# Substitutions in a minibinder against a Rhizobacter aldehyde-activating protein

The binder covered a surface of the aldehyde-activating protein from an unclassified Rhizobacter where aromatic and aliphatic side chains on strands were bordered by loops carrying aspartates, lysines and a tryptophan. All structures and binding outcomes were computed, and none was tested experimentally.

Target sequence: MHQGSCHCGAVRLTLPSTPEVATDCNCSLCRRIGGPWVYFEFGTVTIEGHPGSTEAYVQGDKTLRTIRCRHCGCVTHWEPIDVKAGARHGVHLGNFDPRLIASVRVRKFDGADTWKFLDE

Starting binder, 64 residues: QISKEDEEFHNEVFEKFAKANPKIRRLLKYFMRAFQVGDPELAEKRFEEVKKQVKKDYGVEIEN

Predicted starting complex, target first:
Amino acid sequence: MHQGSCHCGAVRLTLPSTPEVATDCNCSLCRRIGGPWVYFEFGTVTIEGHPGSTEAYVQGDKTLRTIRCRHCGCVTHWEPIDVKAGARHGVHLGNFDPRLIASVRVRKFDGADTWKFLDE
Amino acid sequence: QISKEDEEFHNEVFEKFAKANPKIRRLLKYFMRAFQVGDPELAEKRFEEVKKQVKKDYGVEIEN
């Protein structure tokens, strides 16, 4: 099991499996907060301290919210605002041991313009 | 998961309209974001919004 946390430890995350691929997005928000992201089915990542120790940021079309620790400010994940059957959420791998990031295939995603992966 | 038809729609609108039209580009992004979060009903709603805006701005109906 892969476990991570925000810097202060108030928000703790446990992945349900080893991710195979992570997404490195270049959109305006991701450029500022970093990444990469791994996606899992909503509800399969255990997130302790959320929502009790977290705050949300909503922008644009208001489809998802980006979640951060209210104490140390680390962005931990994003989640859909309206959770449907088959919904997904994304986990910010910066909150995990760097060896996990080094072991995962990272795909560049052009979220700023085309909304396509750049590696074909 | 995005279908072949939805991918083709995305590509067509991007190449023909979205490059030069920021409003359509934004609406197309929102259509694609519905797939990111896994909400096919929202994707369908936004598909119609993109088609409506293309028709409004260019008089073209996109078929798929």
């Amino acid at each position: 099991m892969h476990q991570g946390s925000c810097h202060c430890g108030a928000v703790r995350l446990t992945l349900p499996s080893t991710p195979e691929v992570a997404t490195d997005c270049n959109c305006s928000l991701c450029r500022r907060i970093g990444g990469p992201w791994v996606y899992f089915e909503f509800g399969t990542v255990t997130i302790e301290g959320h929502p009790g120790s977290t705050e949300a940021y909503v922008q644009g079309d208001k489809t998802l919210r980006t979640i951060r620790c209210r104490h140390c400010g680390c962005v931990t994940h994003w989640e859909p605002i309206d959770v449907k059957a088959g919904a997904r959420h994304g986990v910010h791998l910066g909150n995990f041991d760097p060896r996990l990031i080094a072991s995962v295939r990272v795909r560049k995603f052009d979220g700023a313009d085309t909304w396509k992966f750049l590696d074909e | 998961q995005i279908s072949k038809e939805d991918e083709e729609f995305h590509n067509e609108v991007f190449e023909k309209f979205a490059k030069a039209n920021p409003k359509i580009r934004r609406l197309l992004k929102y259509f694609m974001r519905a797939f990111q979060v896994g909400d096919p009903e929202l994707a369908e709603k936004r598909f119609e919004e993109v088609k409506k805006q293309v028709k409004k701005d260019y008089g073209v109906e996109i078929e798929n």

The binder met this surface with three helices. Helix 1 lay along the target loop from D113 to K116. Helix 2 ran past target W115 to the strand residues Y39, L64, W78, P80 and R88, while helix 3 reached target D61, T63 and K84. Each design was made from, and compared with, the best one so far, called the working design.

## F14→Y + Q36→H + F47→K

Binder F14 rested against target D113 and T114. Q36 hydrogen-bonded to target Y39 and lay against Y39, W78 and W115, while F47 had no lasting contact. This variant was predicted to be a stronger binder than the start and became the working design. Y14 added a hydrogen bond to target D113. H36 kept its aromatic neighbors and backbone bond to target R88, exchanging the Y39 bond for another to R88. Either new bond may have helped, but no substitution was isolated.

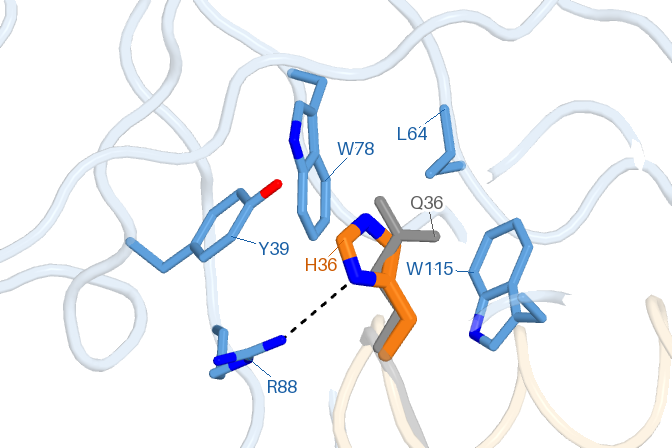
Q36→H is shown with the old side chain gray, the new one orange, and target Y39, L64, W78, R88 and W115 blue. Throughout, dashed lines are the polar contacts of just the one model drawn; the text goes by what most predictions agree on, which may be fewer bonds.

## Y30→F

Binder Y30, on helix 2, leaned against target D61. In the computational screen, removing its hydroxyl was predicted to weaken binding. F30 touched target G60 and D61, while binder H10 lost contact with target W115. The hydroxyl may suit this polar loop, although the local contacts did not explain the decline.

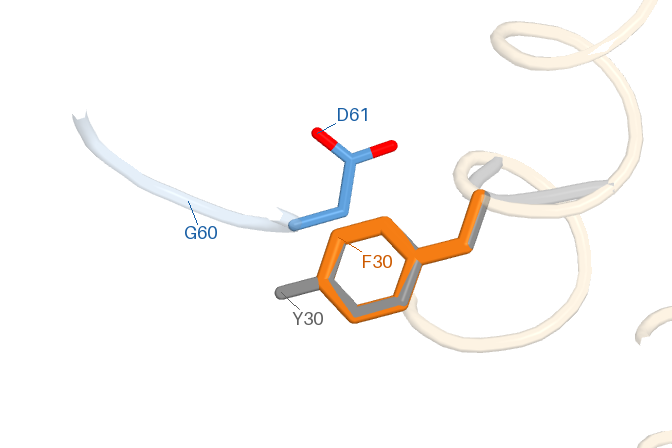
Y30→F is shown beside target G60 and D61.

## V37→Y

Binder V37, at the end of helix 2, sat against target L64 and W78 and shared a backbone hydrogen bond with target R88. With tyrosine installed, the binder was expected to be far inferior. Y37 kept these contacts and reached target T63, but the salt bridge between binder D39 and target K84 disappeared, as did R33's packing against target D61. The larger ring probably displaced its neighbors.

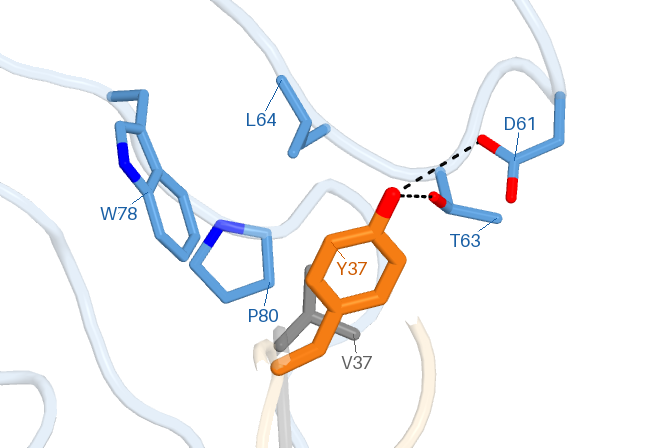
V37→Y is shown among target D61, T63, L64, W78 and P80.

## R46→Y

Binder R46, on helix 3, formed a salt bridge with target D61 and hydrogen-bonded to its backbone. The R46→Y variant was modelled as a weaker binder than the working design. Y46 still touched and hydrogen-bonded to D61, and binder Y30 picked up a bond to that residue's backbone. Neutral hydrogen bonds apparently could not replace the charge pair.

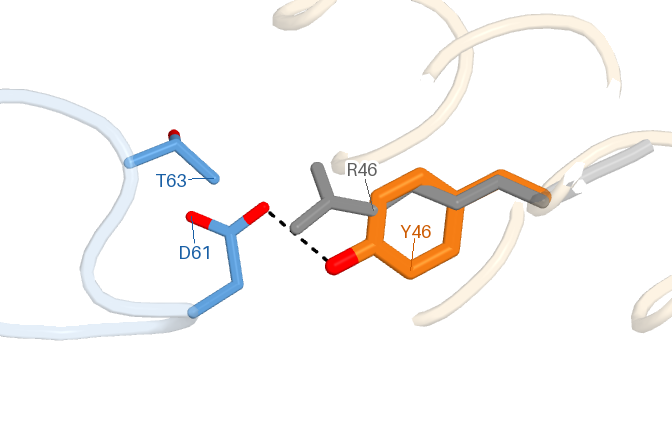
R46→Y is shown with target D61 and T63.

## Y30→Q + R46→I

Binder Y30 and R46 both contacted target D61, the arginine through a salt bridge. Replacing them together was predicted to weaken binding greatly. Neither Q30 nor I46 held a contact. Helix 1 also changed partners, losing hydrogen bonds to target D113 and K116 as binder E7 paired with target R107. Releasing the D61 loop may have let the whole binder shift.

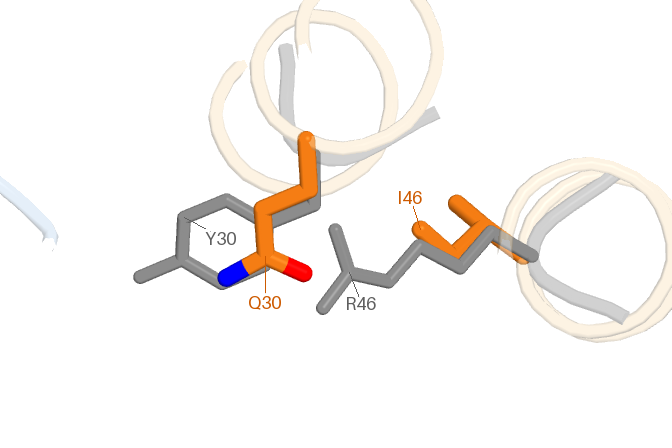
R46→I and Y30→Q are shown with the old binder laid onto the new pose and no target residue near enough to draw.

## M32→Q + G38→L

Binder M32 lay against target W115, and G38, in the loop after helix 2, grazed target K84 through A87. With both substitutions installed, the binder was expected to be much poorer. It could not be placed reliably on the target. Glutamine may have been too polar for the tryptophan, or leucine too bulky for a turn that relied on glycine.

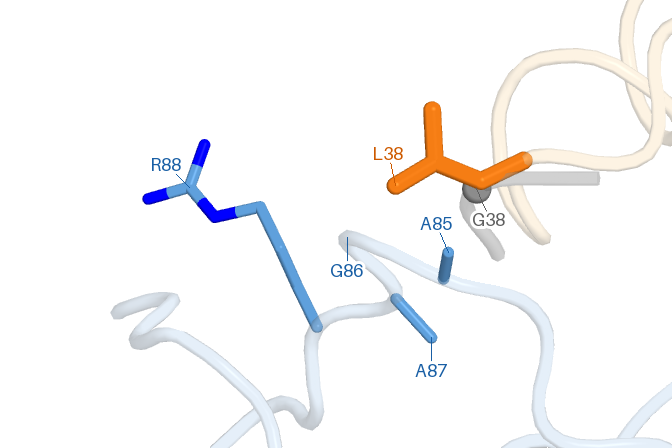
G38→L is shown near target A85, G86, A87 and R88.

## R33→K + G38→E

Binder R33, on helix 2, paired with target D61 and touched target L64 and W115, while G38 skimmed the target's K84 loop. This variant was predicted to bind far more weakly than the working design. No dependable bound arrangement emerged. Lysine keeps the charge but lacks arginine's reach and flat end group, and glutamate again replaced the flexible glycine, so either could have been responsible.

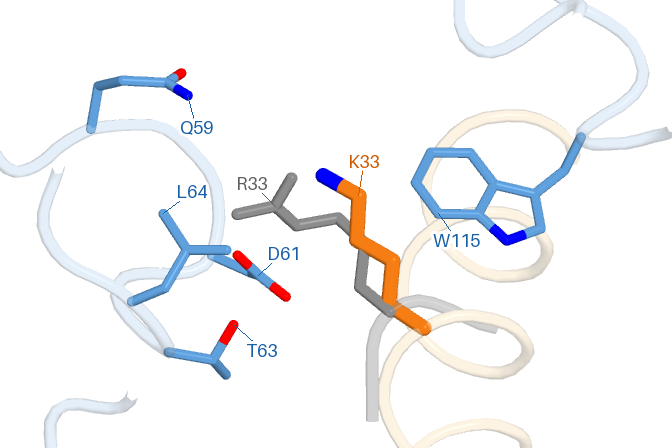
R33→K is shown laid onto the earlier design's pose, with target Q59, D61, T63, L64 and W115.

## N11→D + I24→L + R25→K

Binder N11, on helix 1, hydrogen-bonded to target K116. On helix 2, I24 had no regular partner and R25 formed a salt bridge with target D113. Together the substitutions were predicted to leave binding about unchanged, and they were not kept. D11 formed a salt bridge with K116, and K25 retained the one with D113. Any gain may have been offset by the loss of binder H10's contact with target W115 and binder D39's bridge to target K84.

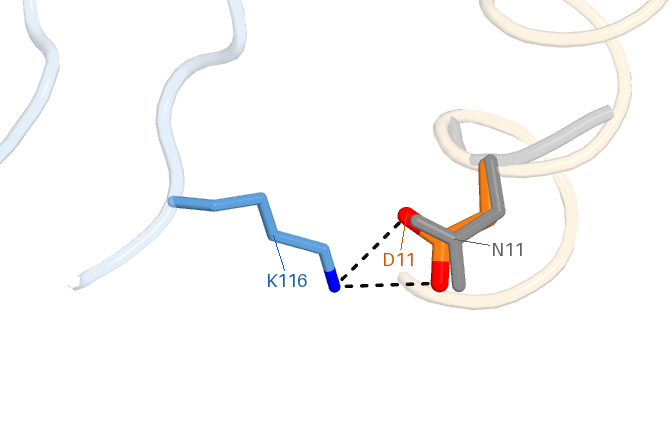
N11→D is shown opposite target K116.

## Y30→I + M32→I + E41→I

Binder Y30 touched target D61, M32 touched target W115, and E41, on helix 3, paired with target K84. With three isoleucines installed, the binder was expected to be markedly inferior. I30 and I32 kept their partners, but I41 had none, and hydrogen bonds from binder K29 to target A112 and from binder H36 to target R88 were lost. The missing charge pair or a poorer fit of β-branched side chains in the helices could have contributed.

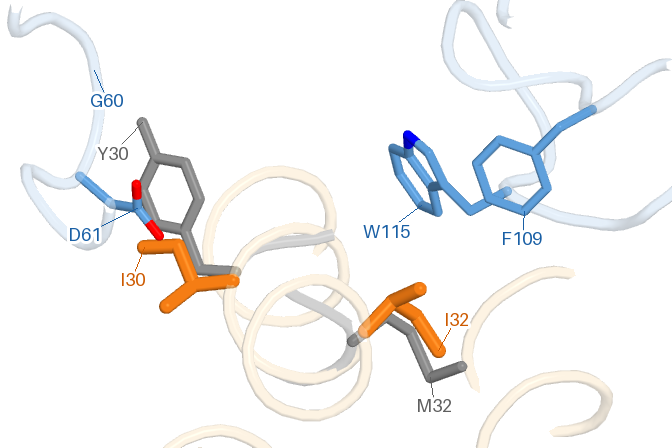
Y30→I and M32→I are shown with target G60, D61, F109 and W115.

## R46→E

Binder R46 engaged both the carboxylate and the backbone of target D61. The R46→E variant was computed to be a much weaker binder than the working design. Its position on the target was uncertain. The likely cause was charge reversal, which would turn attraction to D61 into repulsion.

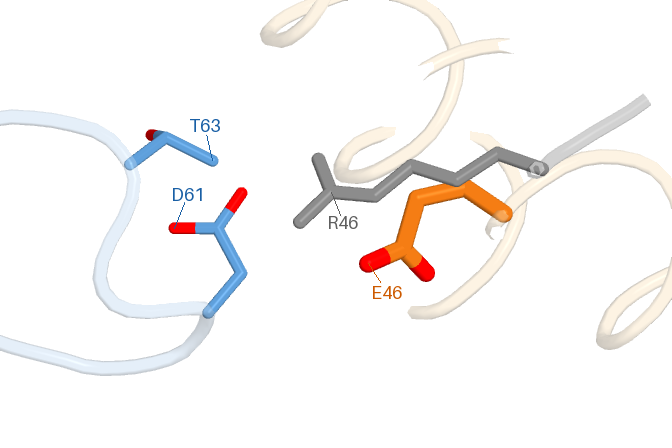
R46→E is shown beside target D61 and T63.

## V37→F

Binder V37 nestled against the nonpolar side chains of target L64 and W78. Phenylalanine here was predicted to weaken binding sharply, and the modelling gave no trustworthy complex. Since tyrosine had fared similarly, the difficulty was probably the bulk of the ring and not the hydroxyl.

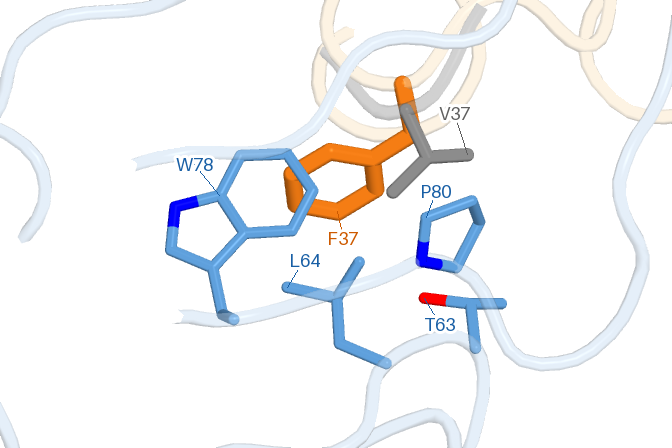
V37→F is shown among target T63, L64, W78 and P80.

## R25→K

Binder R25 met the target through its salt bridge with D113. With lysine installed alone, the binder was expected to be superior, and it became the working design. K25 made the same bridge, so the contacts did not explain the gain. The earlier neutral result suggested that N11→D, I24→L or both had cancelled this benefit.

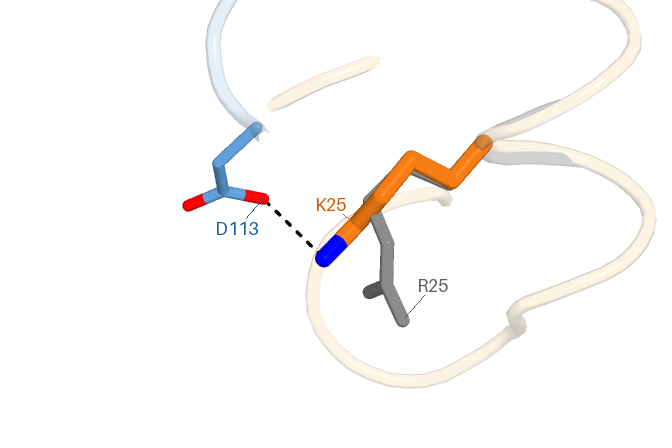
R25→K is shown opposite target D113.

## K25→N + R46→L

Binder K25 paired with target D113, while R46 paired with target D61 and now also hydrogen-bonded to target T63. The double variant was predicted to be a far weaker binder than the working design and had no well-defined placement. Neither replacement could form a salt bridge, so both acidic loops presumably lost an anchor.

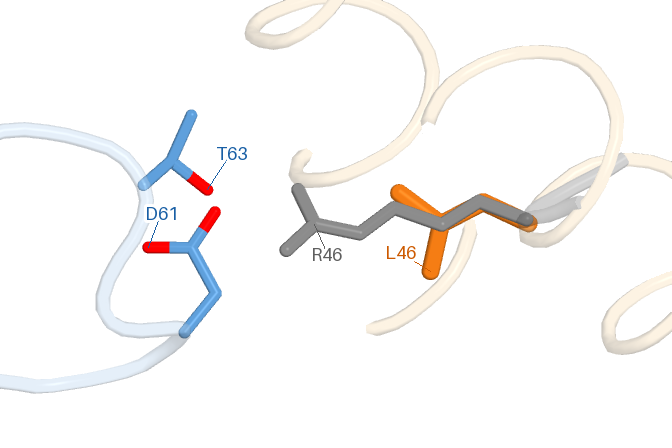
R46→L is shown laid onto the earlier design's pose, with target D61 and T63.

## K29→E

Binder K29, on helix 2, only brushed target G111 and A112. Reversing its charge was predicted to leave binding essentially unchanged, and the working design stood. E29 lay against target W115, and binder K25 added packing against target D113. A positive charge at position 29 therefore seemed dispensable.

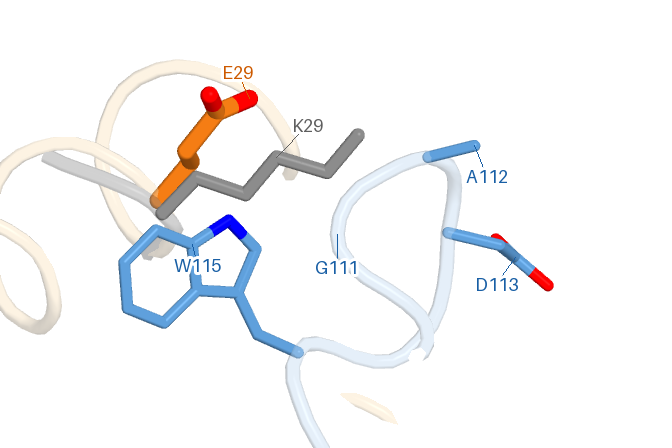
K29→E is shown with target G111, A112, D113 and W115.

## Y30→T + V37→W + E41→Y

Binder Y30 contacted target D61, V37 fitted among target T63, L64, W78 and P80, and E41 made only glancing contact with target K84. With these substitutions installed, the binder was expected to be far inferior. No bound geometry could be assigned with confidence. Crowding by tryptophan would agree with the other aromatics at position 37, although the accompanying substitutions may have contributed.

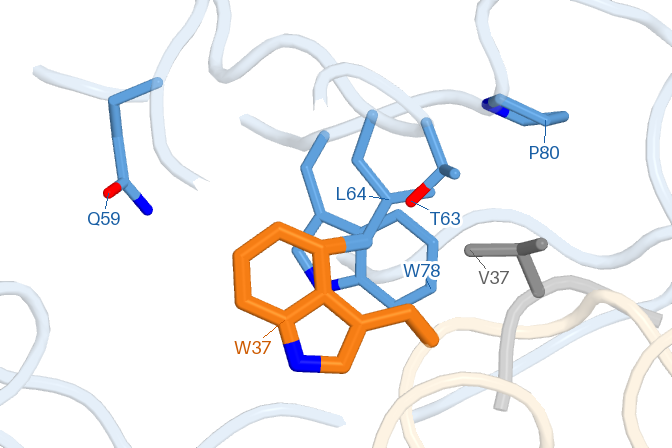
V37→W is shown among target Q59, T63, L64, W78 and P80.

## K29→I + D39→N

Binder K29 lay at the fringe of target G111 and A112, and the binder's loop residue D39 formed a salt bridge with target K84. This variant was modelled as a stronger binder and became the working design. I29 rested on target W115, while N39 still touched K84 without the charge pair. Binder H10 and R33 lost some packing. A nonpolar partner for the tryptophan was a plausible benefit, but glutamate had reached it without a gain, and neither substitution was tested alone.

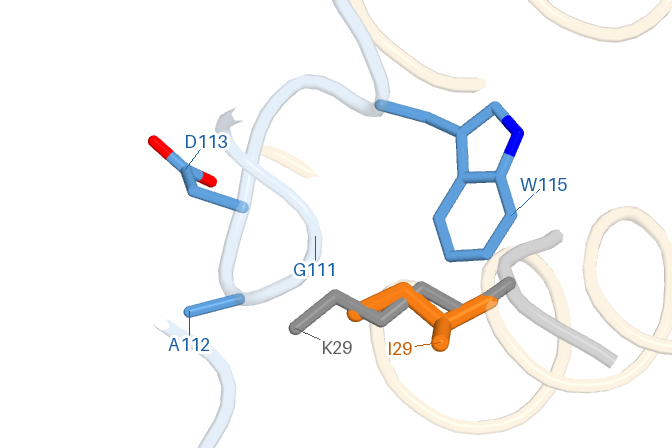
K29→I is shown with target G111, A112, D113 and W115.

## N11→R + Y30→F + E48→K

Binder N11 hydrogen-bonded to target K116, Y30 touched target D61, and E48, on helix 3, had no persistent contact. The combination was predicted to leave binding about the same and was not carried forward. R11 lost the bond, F30 stayed against D61, and K48 found no partner. The K116 bond thus appeared nonessential. The earlier cost of Y30→F was either masked or absent in this background.

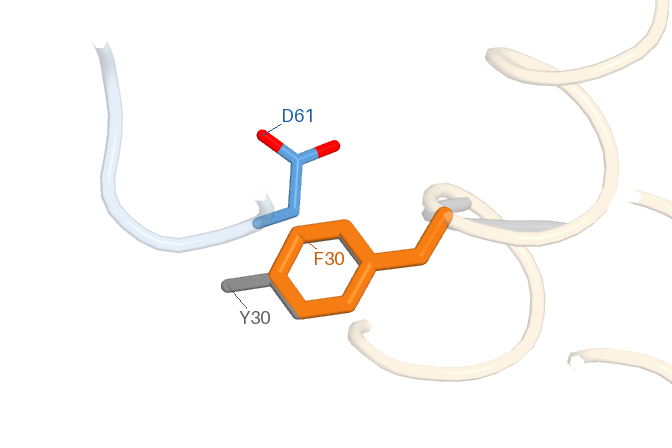
Y30→F is shown beside target D61.

## R33→F

Binder R33 formed a salt bridge with target D61 and lay against target W115. With phenylalanine installed, the binder was expected to be inferior. F33 touched target L64 and W115 but could not pair with D61, suggesting that nonpolar packing did not make up for the charge.

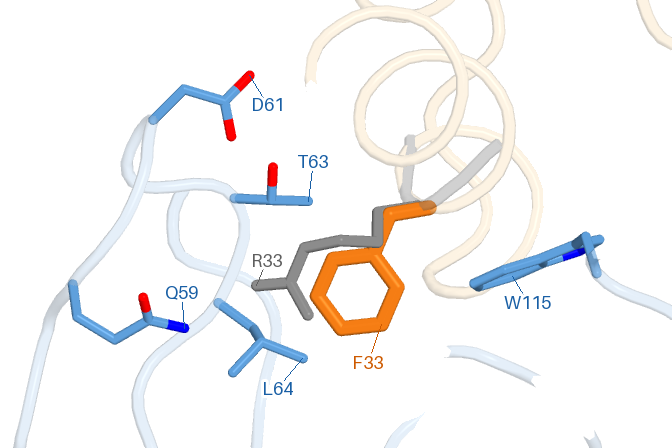
R33→F is shown with target Q59, D61, T63, L64 and W115.

## Final design and the target's preferences

The best design carried F14→Y + R25→K + K29→I + Q36→H + D39→N + F47→K. It was predicted to bind far better than the start, and its interface was modelled with confidence.

Final sequence: QISKEDEEFHNEVYEKFAKANPKIKRLLIYFMRAFHVGNPELAEKRKEEVKKQVKKDYGVEIEN

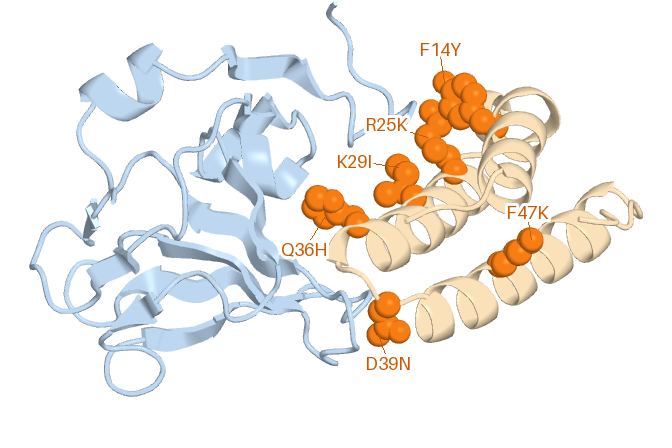
The whole final complex is shown with the target pale blue, the binder pale orange, and side chains that differ from the start as orange spheres.

The predictions favored positive side chains facing the target's aspartates. Target D61 was best served by arginines at binder positions 33 and 46, and every design that replaced either fared worse. Opposite target D113, lysine was preferred to arginine at position 25. On the strands, the predictions favored a compact valine at binder position 37, seated against target L64 and W78 with its backbone bonded to target R88.

Around this core, the best design surrounded target W115 with binder I29, M32, R33 and H36, and offered hydrogen bonds from Y14 to target D113 and from H36 to target R88. Support for Y14, I29 and H36 came only from combined substitutions, as did the case for keeping M32, G38 and E41. Tyrosine was the safest choice at position 30, whereas positions 11 and 29 appeared tolerant of either charge. Above all, the predictions argued against aromatic bulk at position 37 and against removing or reversing the positive charge facing target D61.